Researcher: How does a binder grip a site where greasy side chains lie among charged ones, along strands whose backbone can hydrogen-bond? The target is a Thoeris anti-defense 2-like domain-containing protein from Eubacteriales, and the binder is a nanobody.

Target: MYIHEAVREALKKNTLIIRASAKETESDTYSAIRPTNSYDTCLLLVMKGERIDRACRWWNPTADDLMADDWTVIKE

Starting nanobody: EVQLVESGGGLVQPGRSLTLSCAASGFTADDNAMGWYRQAPGKQRELVALIFIFIRQPADSVKGRFTISRDNAKNSIYLQMNSLRPEDTALYYCAKINLYDFPYDRPIADYWGQGTQVTVSS

Computed backbone of the complex, before any changes:
């Protein structure tokens, strides 16, 4: 789905969005985004497996991120 | 005003179980990282378990024995402690956790409860 559709769904479910391509590497480290409407904006979570390795405020998307159609919502 | 009120501590025998509870107010538990810390006499406070959205992270020292959970309707988190050992004896604190501290490897609590004592002894 496109990012605005993924963000809408993730806000309802209080969960994360991820590019489907993020899971296609051999690394167990990947980025997931928590959408918010706060001053911290969207949060970047650097995941290692199922654990949070690092969390950052103020995620800065690339143009590719904004145009991508492979956004998905992480289901628990 | 942020408040965290722990309960459920006590004296238990080794191998037994205990459930700690923490009622949060002044913020939504579902929207924030929360967790449990503990401090044994003469030791530094250490993170025991963290919960954020669907992510649950017990510390390696308690993995497999302790489980953190959240009840959004009660705005509360819990620590289920199984197979308790004497080295688990400590003052246990509920905390609101700041995940966003740059560039450090450990989370830092913004707010603490007053703590609930857990004593594991024969």
């Amino acid at each position: 789905m496109y990012i605005h559709e993924a963000v809408r769904e993730a806000l309802k479910k209080n969960t994360l969005i991820i590019r489907a391509s993020a899971k296609e590497t051999e690394s167990d480290t990947y980025s997931a985004i928590r959408p918010t409407n706060s001053y911290d904006t969207c949060l970047l979570l650097v995941m290692k497996g199922e654990r949070i390795d690092r969390a950052c405020r103020w995620w800065n998307p690339t143009a590719d991120d904004l145009m991508a159609d492979d956004w998905t919502v992480i289901k628990e | 005003e942020v408040q965290l009120v722990e309960s459920g501590g006590g004296l238990v025998q080794p191998g037994r179980s205990l459930t700690l509870s923490c009622a949060a107010s002044g913020f939504t538990a579902d929207d924030n990282a929360m967790g449990w810390y503990r401090q044994a006499p003469g030791k530094q406070r250490e993170l025991v378990a963290l919960i954020f959205i669907f992510i649950r992270q017990p510390a390696d020292s308690v993995k497999g024995r302790f489980t953190i959970s959240r009840d959004n309707a009660k705005n509360s988190i819990y620590l289920q402690m199984n197979s308790l050992r004497p080295e688990d004896t400590a003052l246990y604190y509920c905390a609101k956790i700041n995940l966003y501290d740059f560039p450090y490897d450990r989370p830092i609590a913004d707010y603490w409860g007053q703590g609930t004592q857990v004593t594991v002894s024969s």

Modeller: All structures and binding effects here are predictions, not experimental findings. Numbering runs sequentially along each chain, without an antibody scheme. Initially, the binder's CDR1 loop meets target Asn14 and Arg34, CDR2 covers target Leu16, Leu45, Met47 and Ile52, and CDR3 sets Tyr100 against target Leu43 and Ala55 to Arg57. Each step mutates the working design, the best binder so far.

Researcher: Would F52D/Q57T/Y100Q/P103D be preferred over the starting design?

Modeller: No, the start is predicted to bind far better. The variant has no reliable placement. Binder Phe52 and Tyr100 both lose rings that covered hydrophobic target residues, a plausible cost, though Gln57's hydrogen bond to the target Ile52 backbone is also at stake.

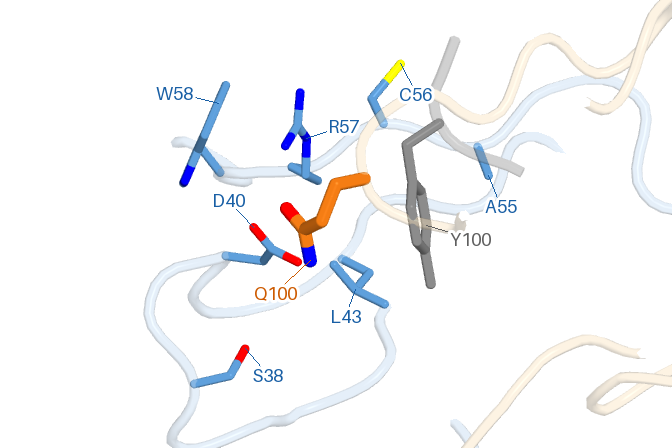
Y100Q overlaid on the earlier pose near target Leu43 and Arg57, with the old side chain gray, the new orange and target residues blue. Each close-up shows one of several predicted models, with close polar atoms joined by dashes; the discussion ignores those that don't recur across predictions.

Researcher: Does A29F/I53L/F54V/Y104W retain, exceed or fall short of the start's binding?

Modeller: It retains it in the prediction, so the start stays. In CDR2, Leu53 adds target Asn14 and Arg34, while Val54 trades target Leu16 for Thr15. Binder Ile55 picks up that leucine, perhaps compensating.

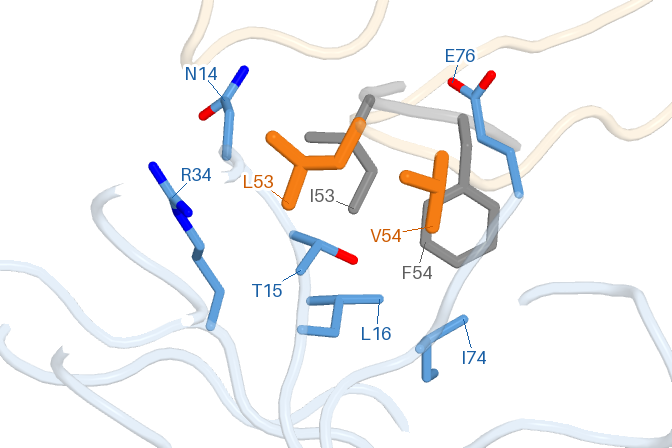
F54V and I53L among target Asn14, Thr15, Leu16 and Ile74.

Researcher: What happens to binding with D30L/D31N?

Modeller: It is expected to stay put, and neither mutation is kept. In CDR1, Leu30 rests against target Asn14 without the former hydrogen bonds, and Asn31 hydrogen-bonds to target Arg34 without the salt bridge. Those acidic charges seem dispensable here.

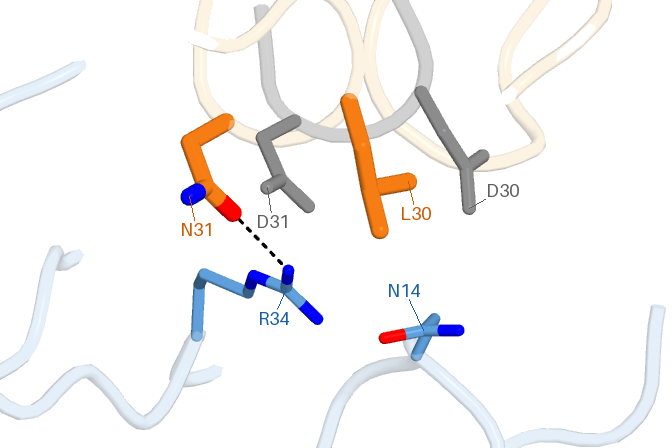
D30L and D31N beside target Asn14 and Arg34.

Researcher: Would I53R/L99E be preferred?

Modeller: No, predicted binding is far worse, with no dependable pose. Binder Ile53 lay against target Leu16, and binder Leu99 grazed target Ile52 and Ala55. Charges probably suit such nonpolar surroundings poorly.

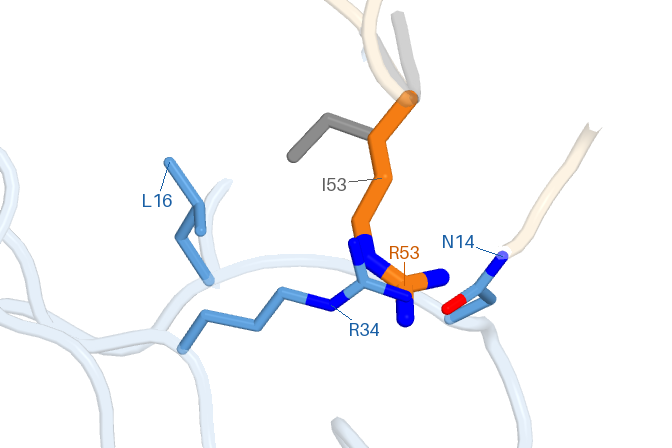
I53R overlaid on the earlier pose near target Asn14, Leu16 and Arg34.

Researcher: Does D31Q/I53N/R56N/P58W match, beat or trail the start?

Modeller: It trails far behind in computed binding, and its position is uncertain. It gives up the salt bridges to target Arg34 and Glu76 along with the hydrophobic binder Ile53. Any of these could matter.

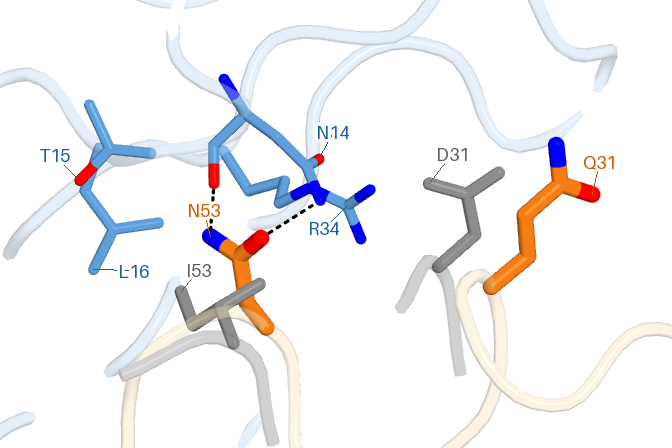
I53N and D31Q near target Leu16 and Arg34.

Researcher: What does D30R/Y100D do to binding?

Modeller: Predicted binding goes up, making this the working design. Binder Asp100 exchanges tyrosine's broad contact for a salt bridge with target Arg57, despite the like charge of target Asp40 nearby. Binder Arg30 keeps the backbone hydrogen bond to target Asn14. Binder Phe102 also gains a backbone pairing with target Ala55, suggesting that CDR3 settles along the strand.

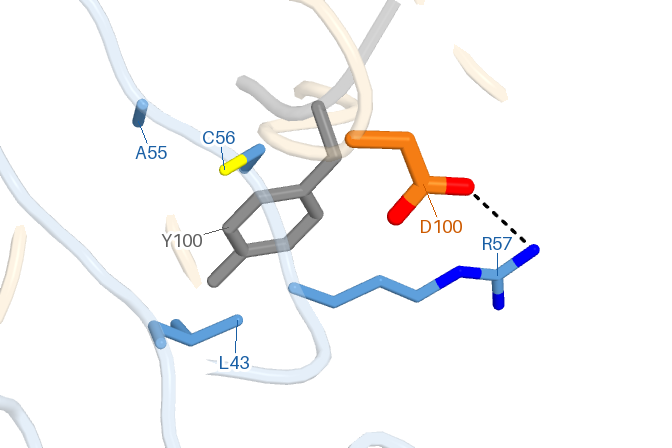
Y100D beside target Leu43, Ala55, Cys56 and Arg57.

Researcher: Would R30I/I53L/F102Y/P103T be preferred over that design?

Modeller: Yes, it is predicted to bind better, and all four carry forward. Binder Tyr102 spreads along target Ile52 to Ala55. At target Asn14, binder Leu53 gains contact while Ile30 loses the hydrogen bond. Binder Tyr104 now pairs its backbone with target Asp53, possibly because removing the neighboring proline frees the loop.

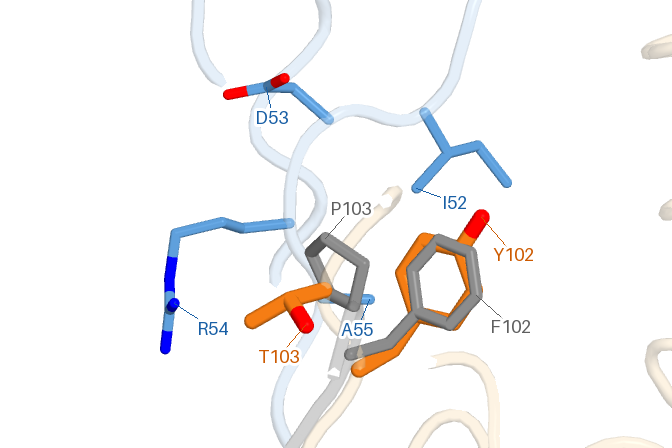
F102Y and P103T along target Ile52 to Ala55.

Researcher: Does F54V/R106H retain, exceed or fall short of the working design's binding?

Modeller: It retains it, as modelled, and is not adopted. Binder Val54 still meets target Ile74 and Glu76, leaving target Leu16 to binder Ile55. Binder position 106 makes no lasting contact either way.

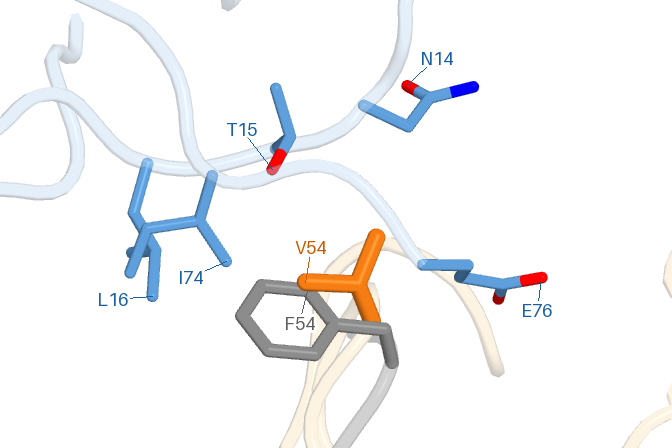
F54V near target Leu16, Ile74 and Glu76.

Researcher: What happens with L53I/Y102F?

Modeller: Predicted binding goes down. Binder Ile53 no longer reaches target Asn14, binder Phe102 misses target Asp53, and binder Asp100 loses a backbone hydrogen bond with target Arg57. Leucine's shape, tyrosine's hydroxyl or both seem useful.

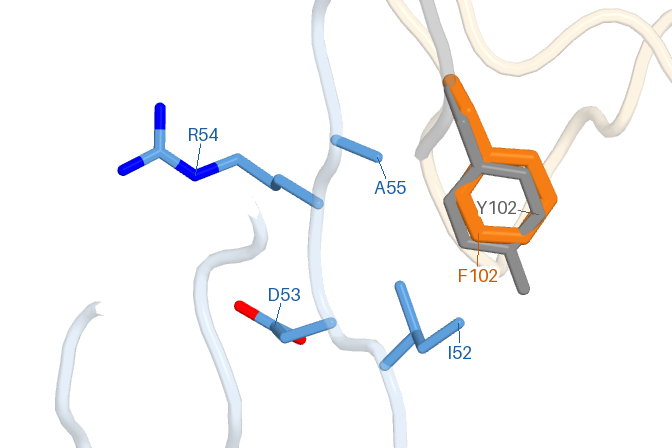
Y102F beside target Ile52, Asp53, Arg54 and Ala55.

Researcher: Would F54V/N98S be preferred?

Modeller: No, neither design is predicted to bind better, so the working design stands. Binder Val54 shifts from target Leu16 to Thr15, with binder Ile55 again filling in. Binder position 98 has no stable partner before or after.

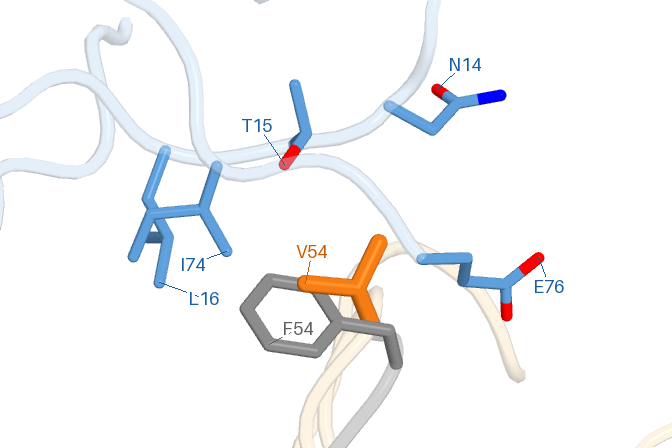
F54V among target Thr15, Leu16, Ile74 and Glu76.

Researcher: Does I30R/F54V/P58Y/R106H match, exceed or trail the working design?

Modeller: It exceeds it in predicted binding, and all four are kept. Binder Arg30 restores the backbone hydrogen bond to target Asn14, and binder Arg56 regains its salt bridge with target Glu76, although binder Asp100 loses its own with target Arg57. Since F54V/R106H alone was neutral, I30R or P58Y probably contributes. Of those two, only Arg30 consistently touches the target.

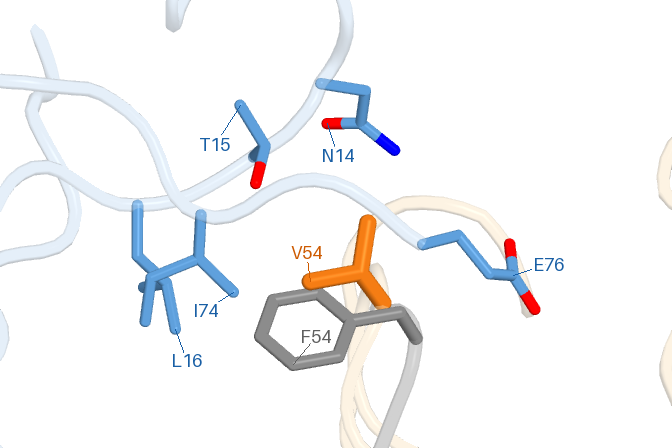
F54V with target Asn14, Thr15, Leu16, Ile74 and Glu76.

Researcher: What happens to binding with F52I/D101R/Y102D/T103I?

Modeller: It is expected to drop steeply, and no trustworthy pose emerges. The binder loses Phe52's ring from target Arg34, Leu43 and Leu45, and Tyr102's from the strand. Its new Arg101 may also be unwelcome near the target's arginines.

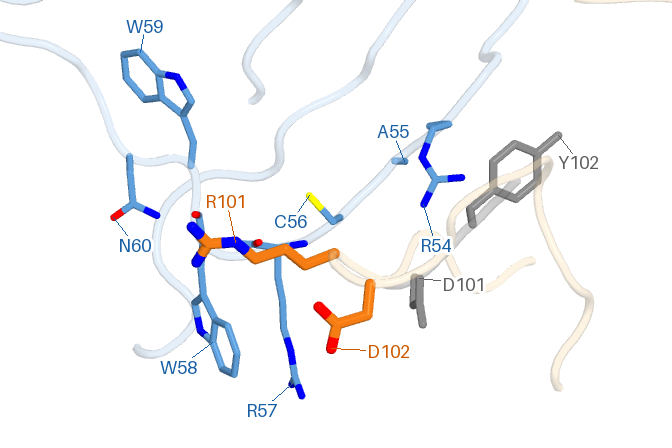
Y102D and D101R overlaid on the earlier pose along target Arg54 to Asn60.

Researcher: Would L99R/D100E be preferred?

Modeller: No, the working design is predicted to bind far better, and the variant cannot be placed reliably. Binder Leu99 nestled against target Leu43, Ile52 and Ala55, a likely poor home for arginine. Both mutated residues also paired with target backbone, at Cys56 and Arg57, which the longer side chains may disturb.

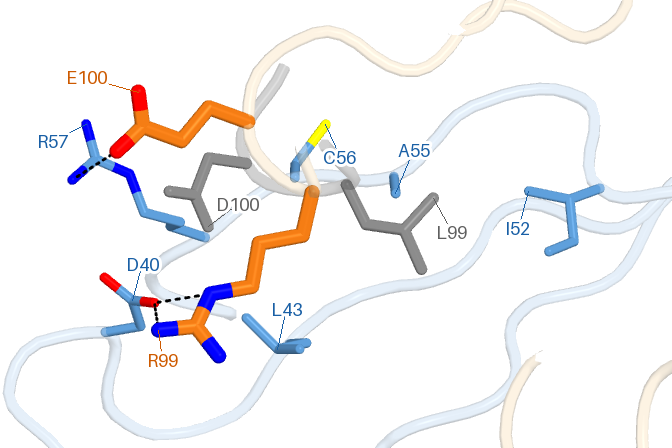
L99R and D100E near target Leu43, Ile52, Cys56 and Arg57.

Researcher: Does R30S/Y102F retain, exceed or fall short of current binding?

Modeller: It falls short in the prediction. Binder Ser30 only brushes target Asn14, and binder Asp31 loses its salt bridge with target Arg34. Binder Phe102 keeps tyrosine's contacts, so these do not explain any cost of removing the hydroxyl.

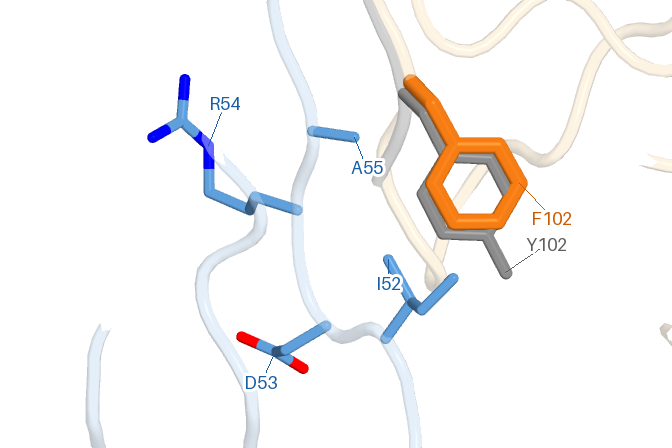
Y102F against target Ile52, Arg54 and Ala55.

Researcher: What does R30N/R56F/Y102T/Y104W do?

Modeller: Computed binding falls sharply. Binder Phe56 cannot form the salt bridge with target Glu76. In CDR3, Thr102 and Trp104 largely let go, and backbone bonds to target Asp53, Ala55, Cys56 and Arg57 vanish. The returning salt bridge from binder Asp100 apparently cannot make up for that.

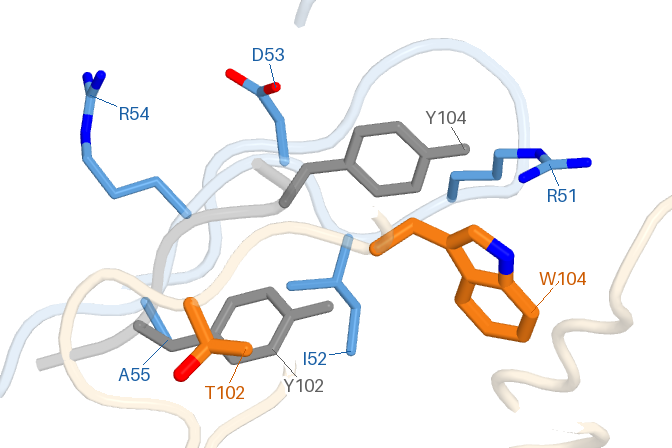
Y104W and Y102T along target Arg51 to Ala55.

Researcher: Would D31N/V54Y/R56K/D101T be preferred?

Modeller: No, the working design is expected to bind better. The salt bridges to target Arg34 and Glu76 both go, even though binder Lys56 remains positive, so arginine's reach or shape may matter. Binder Tyr54 takes over target Leu16 from binder Ile55 but misses target Thr15 and Glu76.

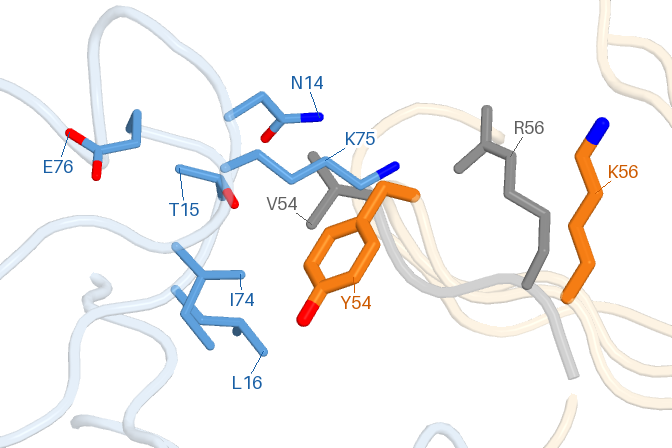
V54Y and R56K near target Leu16, Ile74 and Glu76.

Researcher: Does V54F/D100Y/Y102F/T103P match, beat or trail the working design?

Modeller: It trails by a wide margin in modelled binding. With these starting residues restored, binder Tyr100 hydrogen-bonds to target Asp40, but backbone pairing with target Arg57 and Ala55 is lost and binder Phe102 disengages. The CDR3 residues seem to work as a unit.

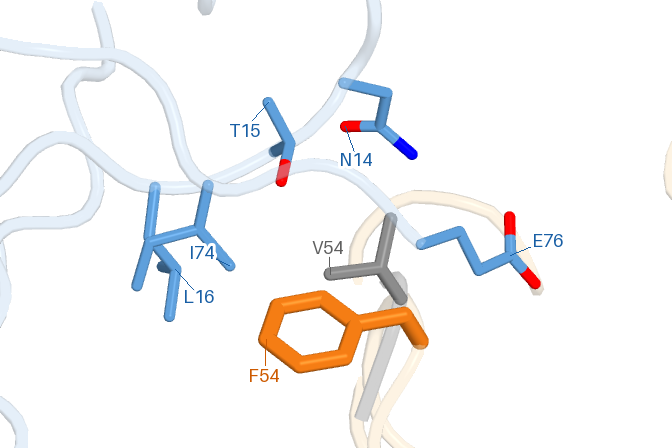
V54F among target Thr15, Leu16, Ile74 and Glu76.

Researcher: What happens with R30H/F52V/R56V/T103K?

Modeller: Predicted binding is far weaker, with no convincing arrangement of the complex. Binder Val52 is probably too small to cover target Leu43 and Leu45, and binder Val56 offers no charge to target Glu76, though the individual effects cannot be separated.

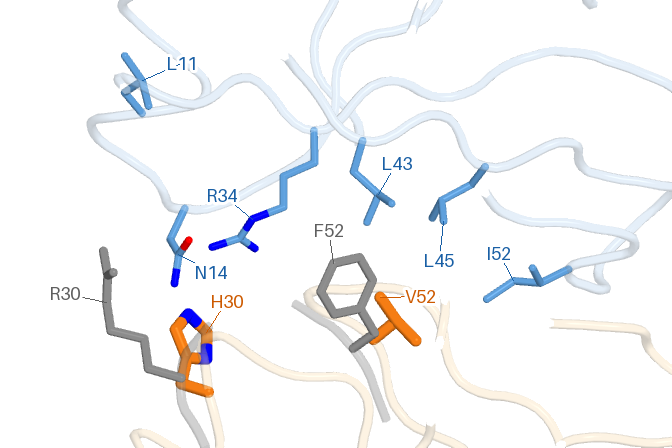
F52V and R30H near target Asn14, Arg34, Leu43 and Leu45.

Researcher: Would F52K/D100E be preferred?

Modeller: No, it is predicted to bind far worse, and its pose is unresolved. Binder Lys52 would bring positive charge to target Arg34 and two leucines, a likely mismatch. D100E, beside target Arg57, may share the blame.

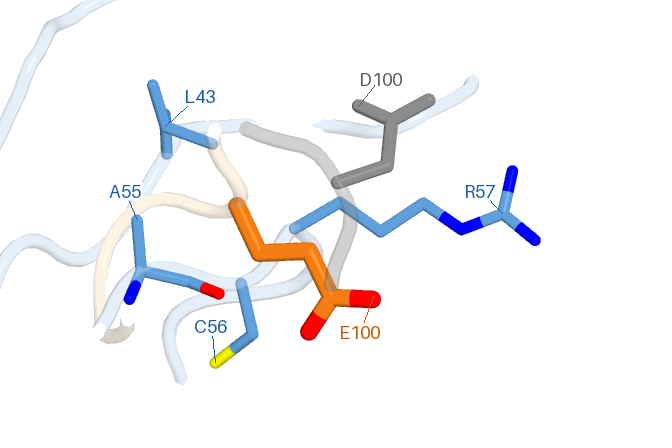
D100E overlaid on the earlier pose near target Leu43, Cys56 and Arg57.

Researcher: Which design is best overall?

Modeller: The working design adopted with I30R/F54V/P58Y/R106H. Relative to the start it carries D30R/I53L/F54V/P58Y/Y100D/F102Y/P103T/R106H and is predicted to bind far better, with moderate confidence in its interface.

Final nanobody: EVQLVESGGGLVQPGRSLTLSCAASGFTARDNAMGWYRQAPGKQRELVALIFLVIRQYADSVKGRFTISRDNAKNSIYLQMNSLRPEDTALYYCAKINLDDYTYDHPIADYWGQGTQVTVSS

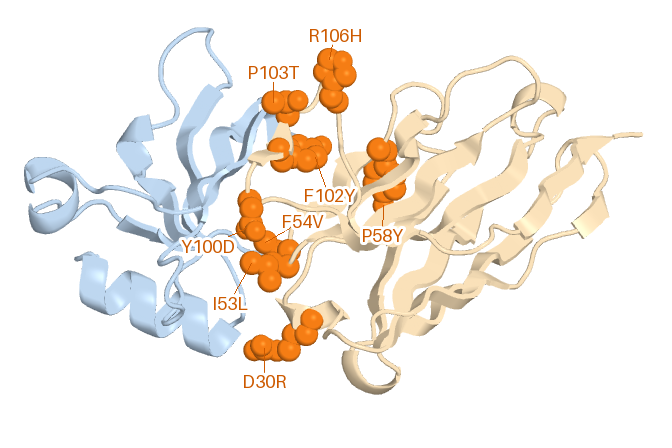
The final complex, with the target pale blue, the binder pale orange and side chains that differ from the start as orange spheres.

Researcher: What does this target want from a binder?

Modeller: The predictions favor a hydrophobic center. The binder supplies aromatic Phe52 over target Leu43 and Leu45, with aliphatic Leu53, Ile55 and Leu99 around it. Binder position 54 accepts valine or phenylalanine.

They also favor a CDR3 that pairs with the target strand. Binder Leu99, Asp100, Tyr102 and Tyr104 bond through their backbones to target Cys56, Arg57, Ala55 and Asp53, respectively. That full pairing goes with short aspartate at 100, tyrosines at 102 and 104, and threonine in place of proline at 103.

At the polar rim, the favored binder residues are Arg30, Asp31, Arg56 and Gln57, facing target Asn14, Arg34, Glu76 and the Ile52 backbone, although asparagine at 31 is tolerated in one variant.

The predictions argue against charge at binder positions 52, 53 and 99, removing the rings at 52 or 102, and replacing Arg56. Because every step changes several residues, these preferences are inferred from combinations.